The target is a DUF6966 domain-containing protein from Arthrobacter.

Target sequence: MTSRMAQRAADLAMLLGRYGYESEERYFKSVRASLARAEGDPDALKDVSRSILSAYRGMGSLNDLVIMADGQVDMSANDELTLLLRQLRTTAIELATGGPLR

Starting nanobody, numbered sequentially along the chain: QVQLVETGGGLVQAGGSLRLSCATSGFTFNAFMMGWYRQAPGKERELVASIFDIGITDYADSVKGRFTISRDNAKNTISLEMNSLKPDDTAVYYCNIEIFGSRGTENWGQGTQVTVSS

Predicted starting complex, target first:
């Protein structure tokens, strides 16, 4: 049930770790751990989901994250990053709201 | 600019306890991690405890079981409760934050001195 969301967090951790973004890698590992602790507890899942969604808002958010390699923007890494972040966000919205938006 | 102010340090006997606090001002960023670091004379600064915005905590092996990090969500502050202190814990303690899209803040505070006597 939460396994798809946890897999997206694992994919993000792996991608970011590959490019040397160790703090961000640890963040997504912690997302996975938090989802595991919240398993079977709908209120806890909503709280984790709301926390994840807050990471997409404002200055210094996930939307500001850009993968650089050798001083340049890595196009394919950032395409993968954008896709994974969108997929994670969509699932977090569903869990936080109890269903799809209108 | 984020400003970080550490308090709670002091001189304590081995086996004693201290509680450090970190206040942030000017904070407008989504910090995904807050942490306590320490630097002893002649050594590099090291991460001793961290707390992520989702509540997961992590500790250096040297302090695990003795130190507890916590966060006050209403004030966006963090604390470090230090028990069973050892002379090896003597250092200047700093807090800092991590935000996405940057290499973290380069604005370390003055820190707070913790001195543990035998």
């Amino acid at each position: 049930m939460t396994s798809r969301m946890a897999q997206r967090a694992a994919d993000l951790a792996m991608l970011l770790g590959r490019y040397g973004y160790e703090s961000e890698e640890r963040y997504f590992k912690s997302v996975r751990a938090s989802l595991a602790r919240a398993e079977g507890d709908p209120d806890a899942l909503k709280d984790v989901s709301r926390s994840i969604l807050s990471a997409y808002r404002g200055m210094g958010s996930l939307n500001d994250l850009v993968i650089m390699a050798d001083g340049q923007v890595d196009m394919s890494a950032n395409d993968e990053l954008t896709l994974l972040l969108r997929q994670l966000r969509t699932t977090a919205i569903e869990l936080a709201t109890g269903g799809p938006l209108r | 600019q984020v400003q970080l102010v550490e308090t709670g340090g002091g001189l304590v006997q081995a086996g004693g306890s201290l509680r450090l606090s970190c206040a942030t001002s000017g904070f407008t960023f989504n910090a995904f991690m807050m942490g306590w670091y320490r630097q002893a004379p002649g050594k590099e600064r090291e991460l001793v405890a961290s707390i992520f915005d989702i509540g997961i905590t992590d500790y250096a092996d040297s302090v695990k079981g003795r130190f507890t990090i916590s966060r006050d969500n209403a004030k966006n502050t963090i604390s470090l409760e230090m028990n069973s202190l050892k002379p090896d814990d003597t250092a200047v303690y700093y807090c800092n934050i991590e935000i996405f899209g940057s290499r973290g803040t380069e604005n370390w505070g003055q820190g707070t001195q913790v001195t543990v006597s035998s």

All the structures and binding effects described here came from computational prediction, not from laboratory measurement.

The first design made the edit Phe100Tyr in the binder's CDR3, and predicted affinity went down. The edit added a hydroxyl to the aromatic ring. Neither the starting nanobody nor the variant could be placed reliably on the target, so no particular contact could be blamed. The starting sequence remained the best design so far.

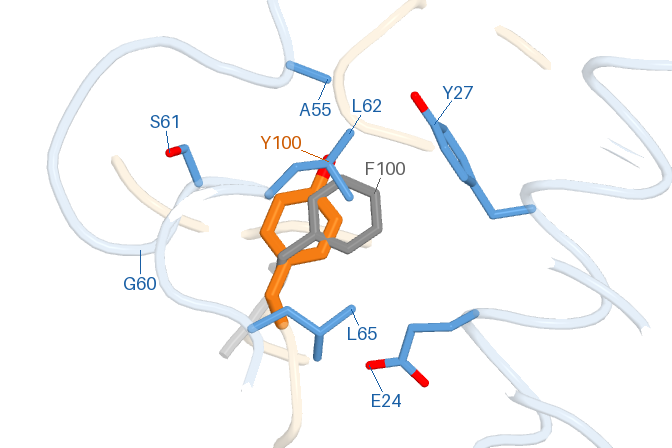
Phe100Tyr with target residues including Glu24, Tyr27 and Leu62, showing the old side chain in gray, the new one in orange and the target's residues in blue. The close-ups each come from a single predicted structure, whose polar contacts are dashed; some don't hold up in repeat predictions, and the text doesn't count them.

Introducing Gly101Glu at the next CDR3 position brought a decline in predicted binding. Glutamate adds a negative charge and allows fewer backbone shapes than glycine. With the binder's position uncertain both before and after, the contacts could not show whether either difference mattered. The edit was dropped.

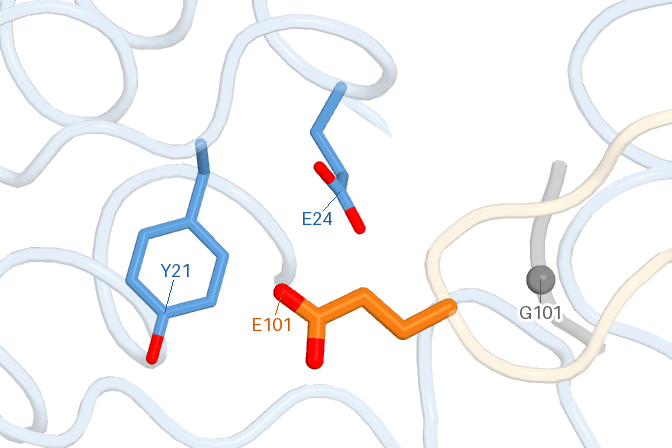
Gly101Glu with target Tyr21 and Glu24, the old binder laid onto the new pose.

In the starting binder, Gly101Asn reduced modelled binding. Asparagine is shorter than glutamate and neutral, so charge alone was an unlikely explanation for both results. The loop may have preferred glycine's flexibility, though there was still no dependable pose to support that inference. Gly101 stayed.

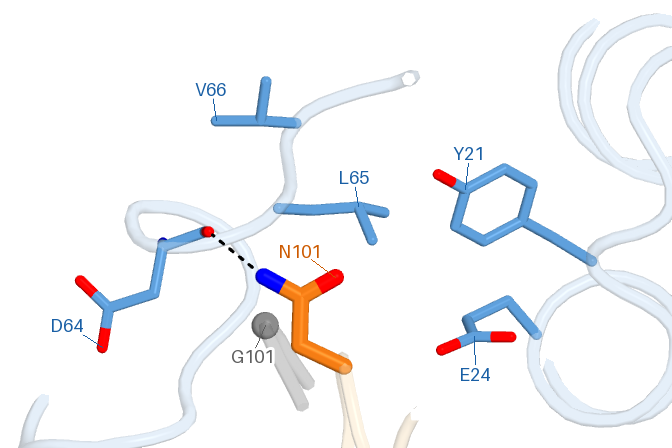
Gly101Asn with target Tyr21, Glu24, Asp64, Leu65 and Val66.

Predicted affinity for the Phe32Ile variant, edited in CDR1, went down. The side chain remained hydrophobic, but a flat ring became a smaller, branched group. The binding geometry was unresolved with either residue, leaving the cause open, and Phe32 was retained.

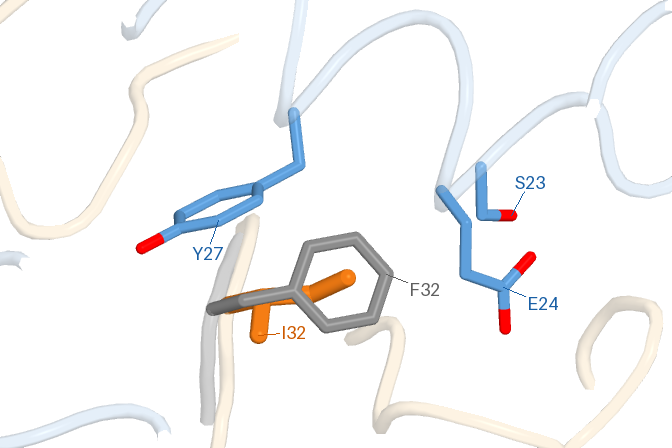
Phe32Ile with target Ser23, Glu24 and Tyr27.

With Asn30Ser, also in the binder's CDR1, came a decline in expected binding. Serine can form hydrogen bonds as asparagine can, but has a shorter reach. Neither version settled convincingly on the target, so there was no identifiable bond to compare. The edit was discarded.

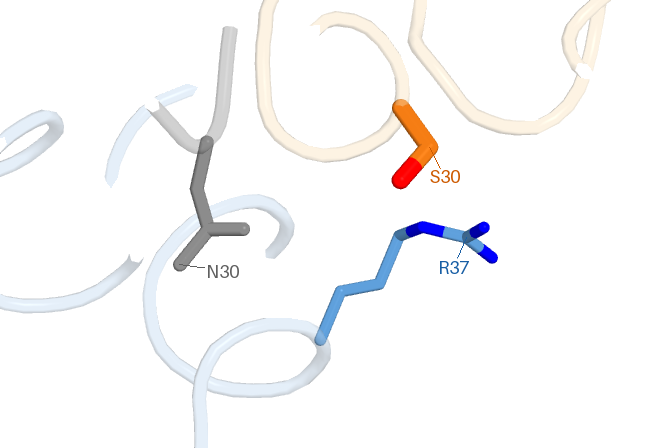
Asn30Ser with target Arg37, the old binder laid onto the new pose.

The CDR3 edit Phe100Gly reduced predicted binding. It removed the side chain entirely, giving up hydrophobic surface and probably loosening the loop. The modelled complexes were again too uncertain to connect those changes to the target, and the starting sequence stood.

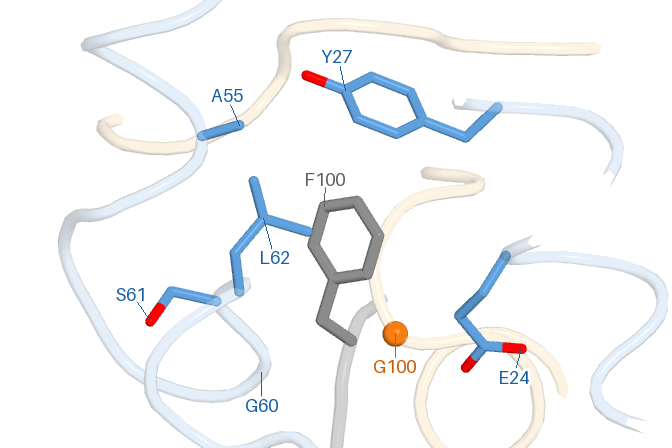
Phe100Gly with target residues including Glu24, Tyr27, Gly60 and Leu62.

Computed affinity for Phe52Glu, an edit in CDR2, went down. Replacing an aromatic ring with a carboxylate can be costly if the position has to be buried, because the charge must shed its surrounding water. No trustworthy pose was available to check that idea, and the binder kept Phe52.

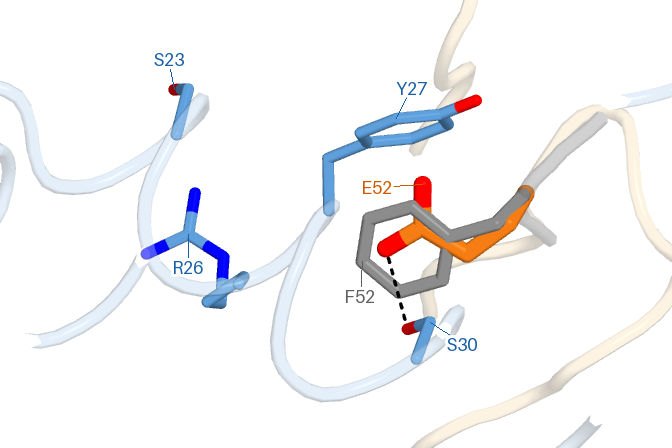
Phe52Glu with target Ser23, Arg26, Tyr27 and Ser30.

Introducing Phe32Tyr in CDR1 gave a decline in modelled binding. Unlike isoleucine, tyrosine preserved the ring, so being aromatic was apparently not enough at this position. The placement on the target remained doubtful and offered no further explanation. The best design so far was still the starting one.

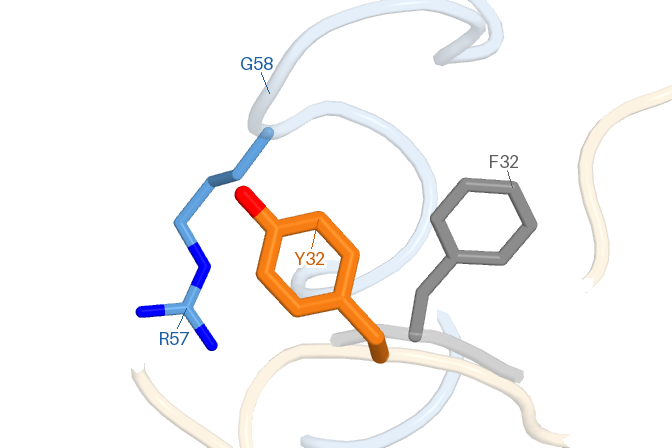
Phe32Tyr with target Arg57 and Gly58, the old binder laid onto the new pose.

In the binder's CDR2, Ile54Asn boosted predicted binding. Where the isoleucine version had no reliable placement, the new design took up a defined pose, with Asn54 hydrogen bonding to both the side chain and the backbone of Ser30 in a target helix. An amide can donate and accept hydrogen bonds, whereas isoleucine's side chain can do neither. Matching a polar spot on the target with a polar partner plausibly helped fix the binder in place. This became the best design so far.

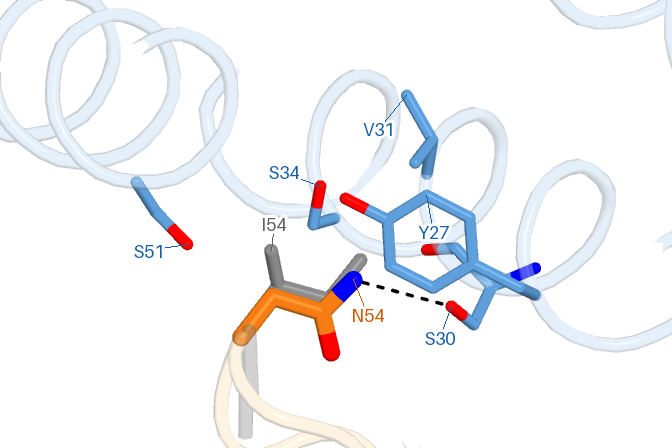
Ile54Asn with target Tyr27, Ser30, Val31, Ser34 and Ser51.

On that new background, predicted affinity for the CDR1 edit Asn30Pro went down sharply. The binder's Asn30 had formed a hydrogen bond to the backbone of Met59 in a target loop, and with proline the whole pose became uncertain. Proline cannot donate a hydrogen bond and also restricts the backbone, so the damage could have come from a distorted CDR1 rather than from the missing bond. The edit was rejected.

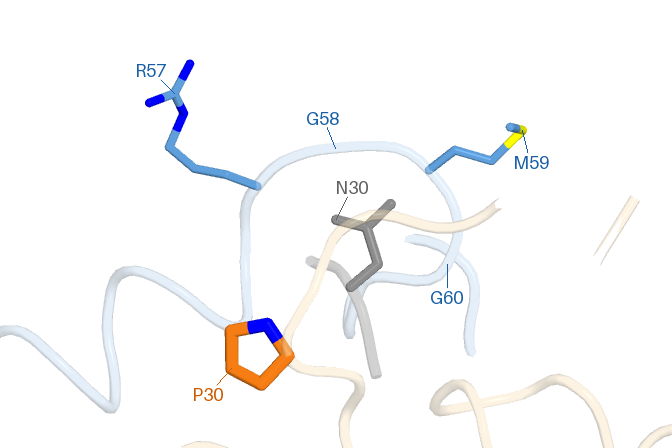
Asn30Pro with target Arg57, Gly58, Met59 and Gly60, the variant laid onto the earlier design's pose.

Introducing Phe100Gly again, now alongside Asn54, produced a large decline in expected binding. This time there were contacts to interpret. The binder's Phe100 had rested against target Glu24, Tyr27, Gly60, Ser61 and Leu62, while its backbone formed a hydrogen bond with that of Gly60. The glycine variant had no dependable pose. Although glycine could in principle make the same backbone bond, the ring was probably needed to fill the space between the target's helix and loop and hold CDR3 there. Phe100 stayed.

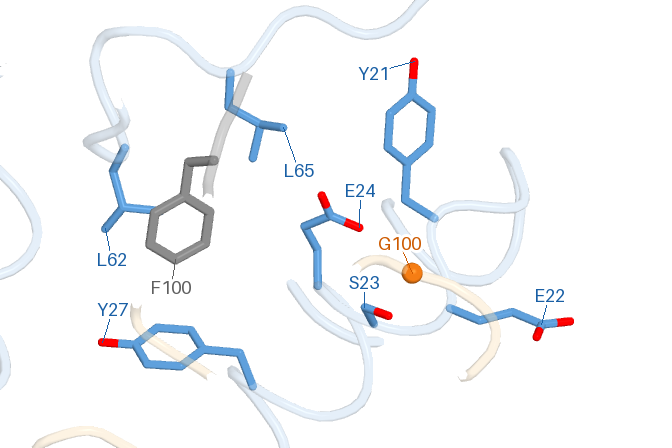
Phe100Gly with target residues including Glu24, Tyr27 and Leu62, the variant laid onto the earlier design's pose.

In CDR2, Ile56Val left modelled binding essentially unaltered. The binder's Ile56 had lain along the target helix, touching Ser30, Ala33, Ser34 and Arg37, while the shorter valine reached only Ser30. The additional contacts therefore seemed to contribute little, a reminder that touching the target is not the same as anchoring to it. With no gain, the best design so far kept Ile56.

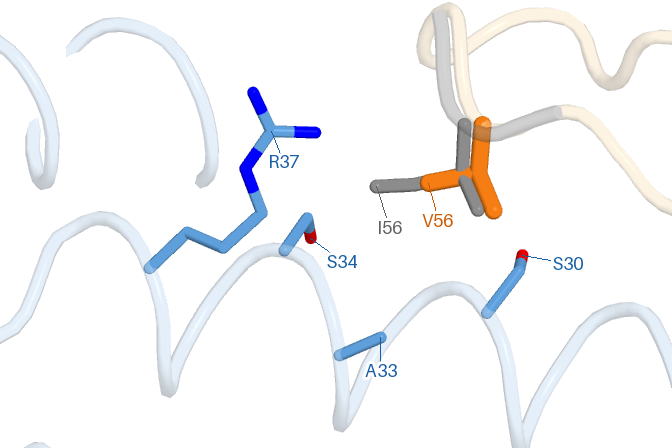
Ile56Val with target Ser30, Ala33, Ser34 and Arg37.

Predicted affinity for the Glu98Lys variant, a charge reversal in CDR3, went up. Both side chains packed against target Ser23, and the new contact appeared elsewhere, between the binder's framework residue Leu47 and target Arg26. Ser23 lies between the target's Glu22 and Glu24, so a positive charge may have suited this acidic stretch better than a negative one. No salt bridge appeared, however, and a small shift in the binder's seating could also have contributed. Lys98 joined Asn54 in the best design so far.

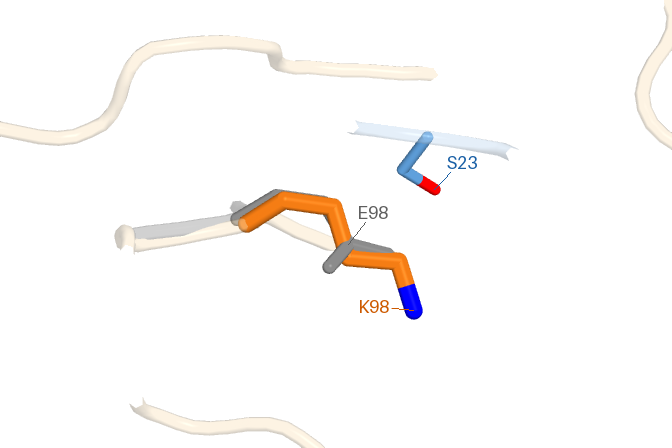
Glu98Lys with target Ser23.

Introducing Phe32Thr in CDR1 led to a steep decline in computed binding. The binder's Phe32 had packed against target Ser23, Glu24 and Tyr27, and with threonine the complex could no longer be modelled with confidence. A small polar side chain presumably could not replace the broad face of the ring. Together with the isoleucine and tyrosine results, this suggested a close fit for phenylalanine, which was retained.

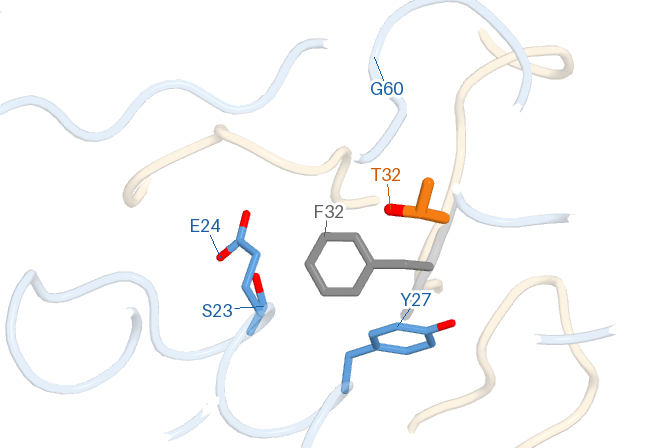
Phe32Thr with target Ser23, Glu24, Tyr27 and Gly60.

In the same loop, Phe29Gly boosted predicted binding. The binder's Phe29 had made no consistent contact with the target, and Gly29 only grazed target Met59. Meanwhile the binder's Asn30 lost its hydrogen bond to the Met59 backbone. These contacts did not explain the gain, though removing the bulky ring may have let CDR1 settle differently. They did suggest that the Asn30 bond was dispensable, making backbone restriction the likelier problem with proline earlier. Gly29 was carried forward with Asn54 and Lys98.

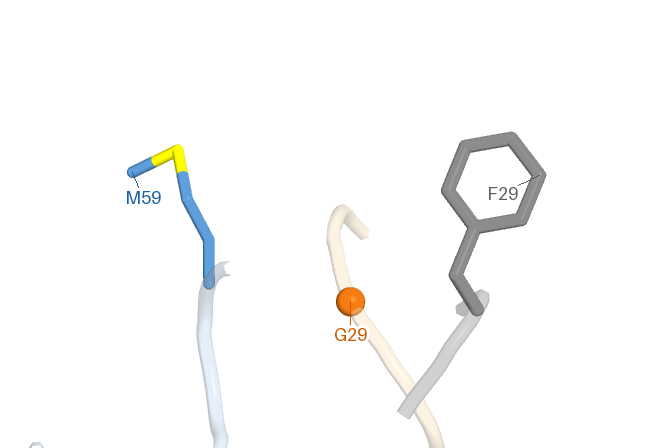
Phe29Gly with target Met59.

Expected affinity for Asp53Val, in CDR2, went down. Aspartate and valine each made only glancing contact with target Tyr27 and Ser51. Elsewhere, the binder's Asn30 regained its hydrogen bond to the target's Met59 backbone, and the binder's Asp58 formed a salt bridge with target Arg26. These additions looked favorable and could not account for the decline. Aspartate may have supported the shape of the CDR2 turn or suited a water-exposed position better. The edit was not kept.

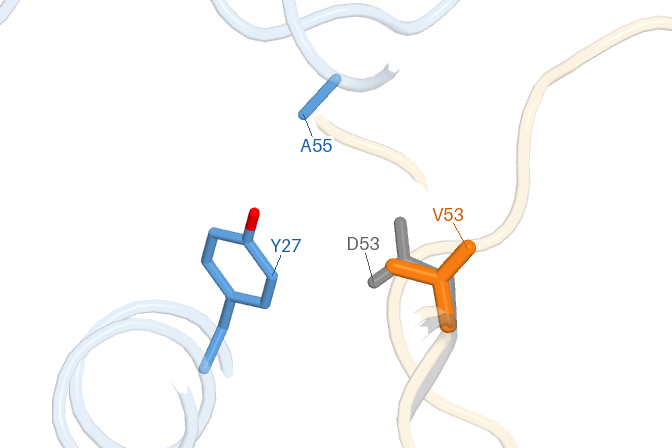
Asp53Val with target Tyr27 and Ala55.

Introducing Phe100His in CDR3 caused a large decline in predicted binding. In the best design so far, Phe100 packed against target Glu24, Tyr27, Ser61 and Leu62 and kept its backbone hydrogen bond to Gly60. With histidine, no reliable pose remained. Its ring is smaller and more polar, probably a poor match for the nonpolar surfaces of Tyr27 and Leu62. Tyrosine and glycine had also fared worse, so the site appeared to favor a full-sized ring without polar groups. Phe100 was kept.

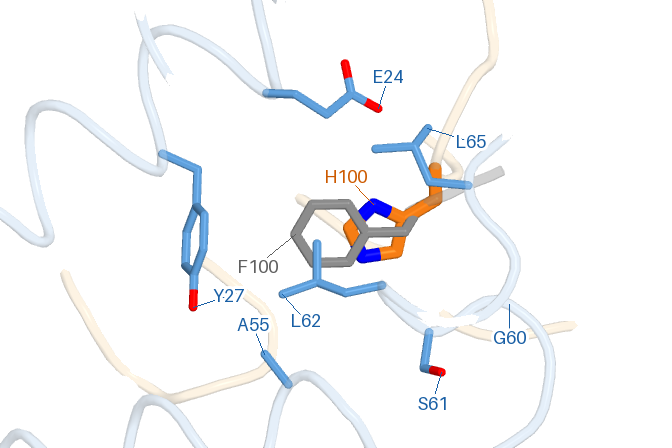
Phe100His with target residues including Glu24, Tyr27, Ser61 and Leu62.

Farther along CDR3, Arg103Leu did not appreciably alter modelled binding. The binder's arginine had only brushed target Gly20 and Tyr21, whereas leucine packed against target Met59. Leucine and methionine make a reasonable hydrophobic pair, but the exchange brought no net benefit, suggesting a tolerant position at the edge of the interface. Arg103 stayed.

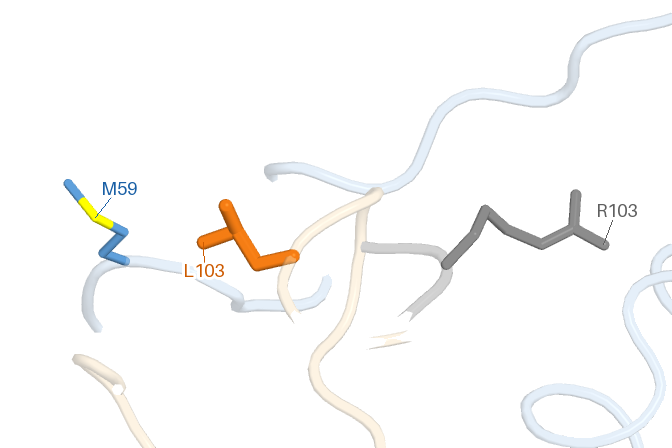
Arg103Leu with target Met59, the old binder laid onto the new pose.

Predicted affinity for the CDR1 edit Phe32Ala went down markedly. Alanine still touched target Ser23 but lost the ring's contacts with Glu24 and Tyr27. CDR3 changed its grip too: the binder's Ile99 no longer packed against target Gly60, and Phe100 lost its backbone hydrogen bond to that residue. New contacts appeared, with the binder's Phe100 against target Ala55, its Gly101 backbone bonded to target Glu24, and its Arg103 bonded to the backbone of target Met68, but they evidently did not compensate. Phe32 thus seemed both to contact the target and to help position CDR3. The edit was rejected.

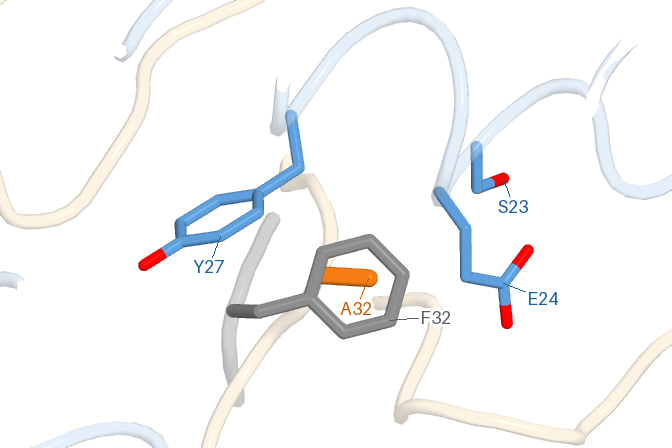
Phe32Ala with target Ser23, Glu24 and Tyr27.

The best design overall combined Phe29Gly, Ile54Asn and Glu98Lys. Its predicted binding was far better than that of the starting nanobody, and its interface was modelled with confidence.

Final sequence: QVQLVETGGGLVQAGGSLRLSCATSGFTGNAFMMGWYRQAPGKERELVASIFDNGITDYADSVKGRFTISRDNAKNTISLEMNSLKPDDTAVYYCNIKIFGSRGTENWGQGTQVTVSS

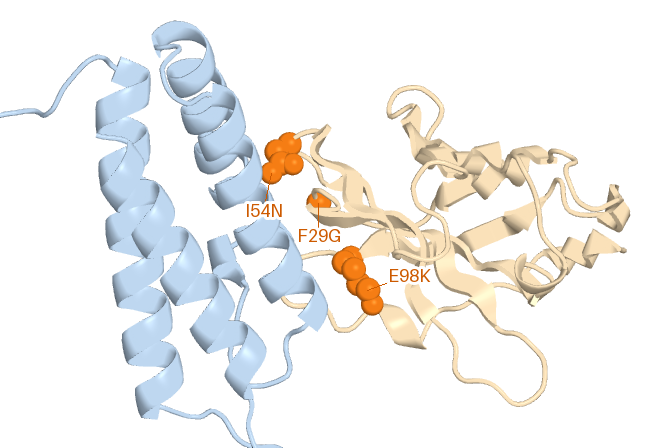
The whole final complex, with the target in pale blue, the binder in pale orange and the side chains that differ from the start as orange spheres.

For this target, the predictions favored a binder that covered the helix face from Ser23 to Arg37 and reached the neighboring loop at Gly60. The most sensitive binder positions were Phe32 and Phe100, which both packed against target Glu24 and Tyr27. Phe100 also reached target Ser61 and Leu62 and bonded to the Gly60 backbone, with the binder's Ile99 packed alongside. Both positions preferred phenylalanine to every smaller or more polar replacement tried, including tyrosine.

Around that core, the models favored a hydrogen-bonding asparagine at binder position 54 facing target Ser30, lysine over glutamate at 98 beside target Ser23, and glycine over phenylalanine at 29. The binder's Phe52 covered target Arg26, Tyr27 and Ser30, while its Met33 and Leu47, which were never varied, added packing around Arg26. Binder position 56 accepted valine and 103 accepted leucine with little predicted change.

The edits to avoid, according to the predictions, were replacing either central phenylalanine, putting proline at binder position 30 and exchanging Asp53 for valine. Glutamate at 52, serine at 30 and glutamate or asparagine at 101 were also disfavored, though only before a reliable pose existed. Preserving the aromatic core counted for more in these models than collecting extra contacts around it.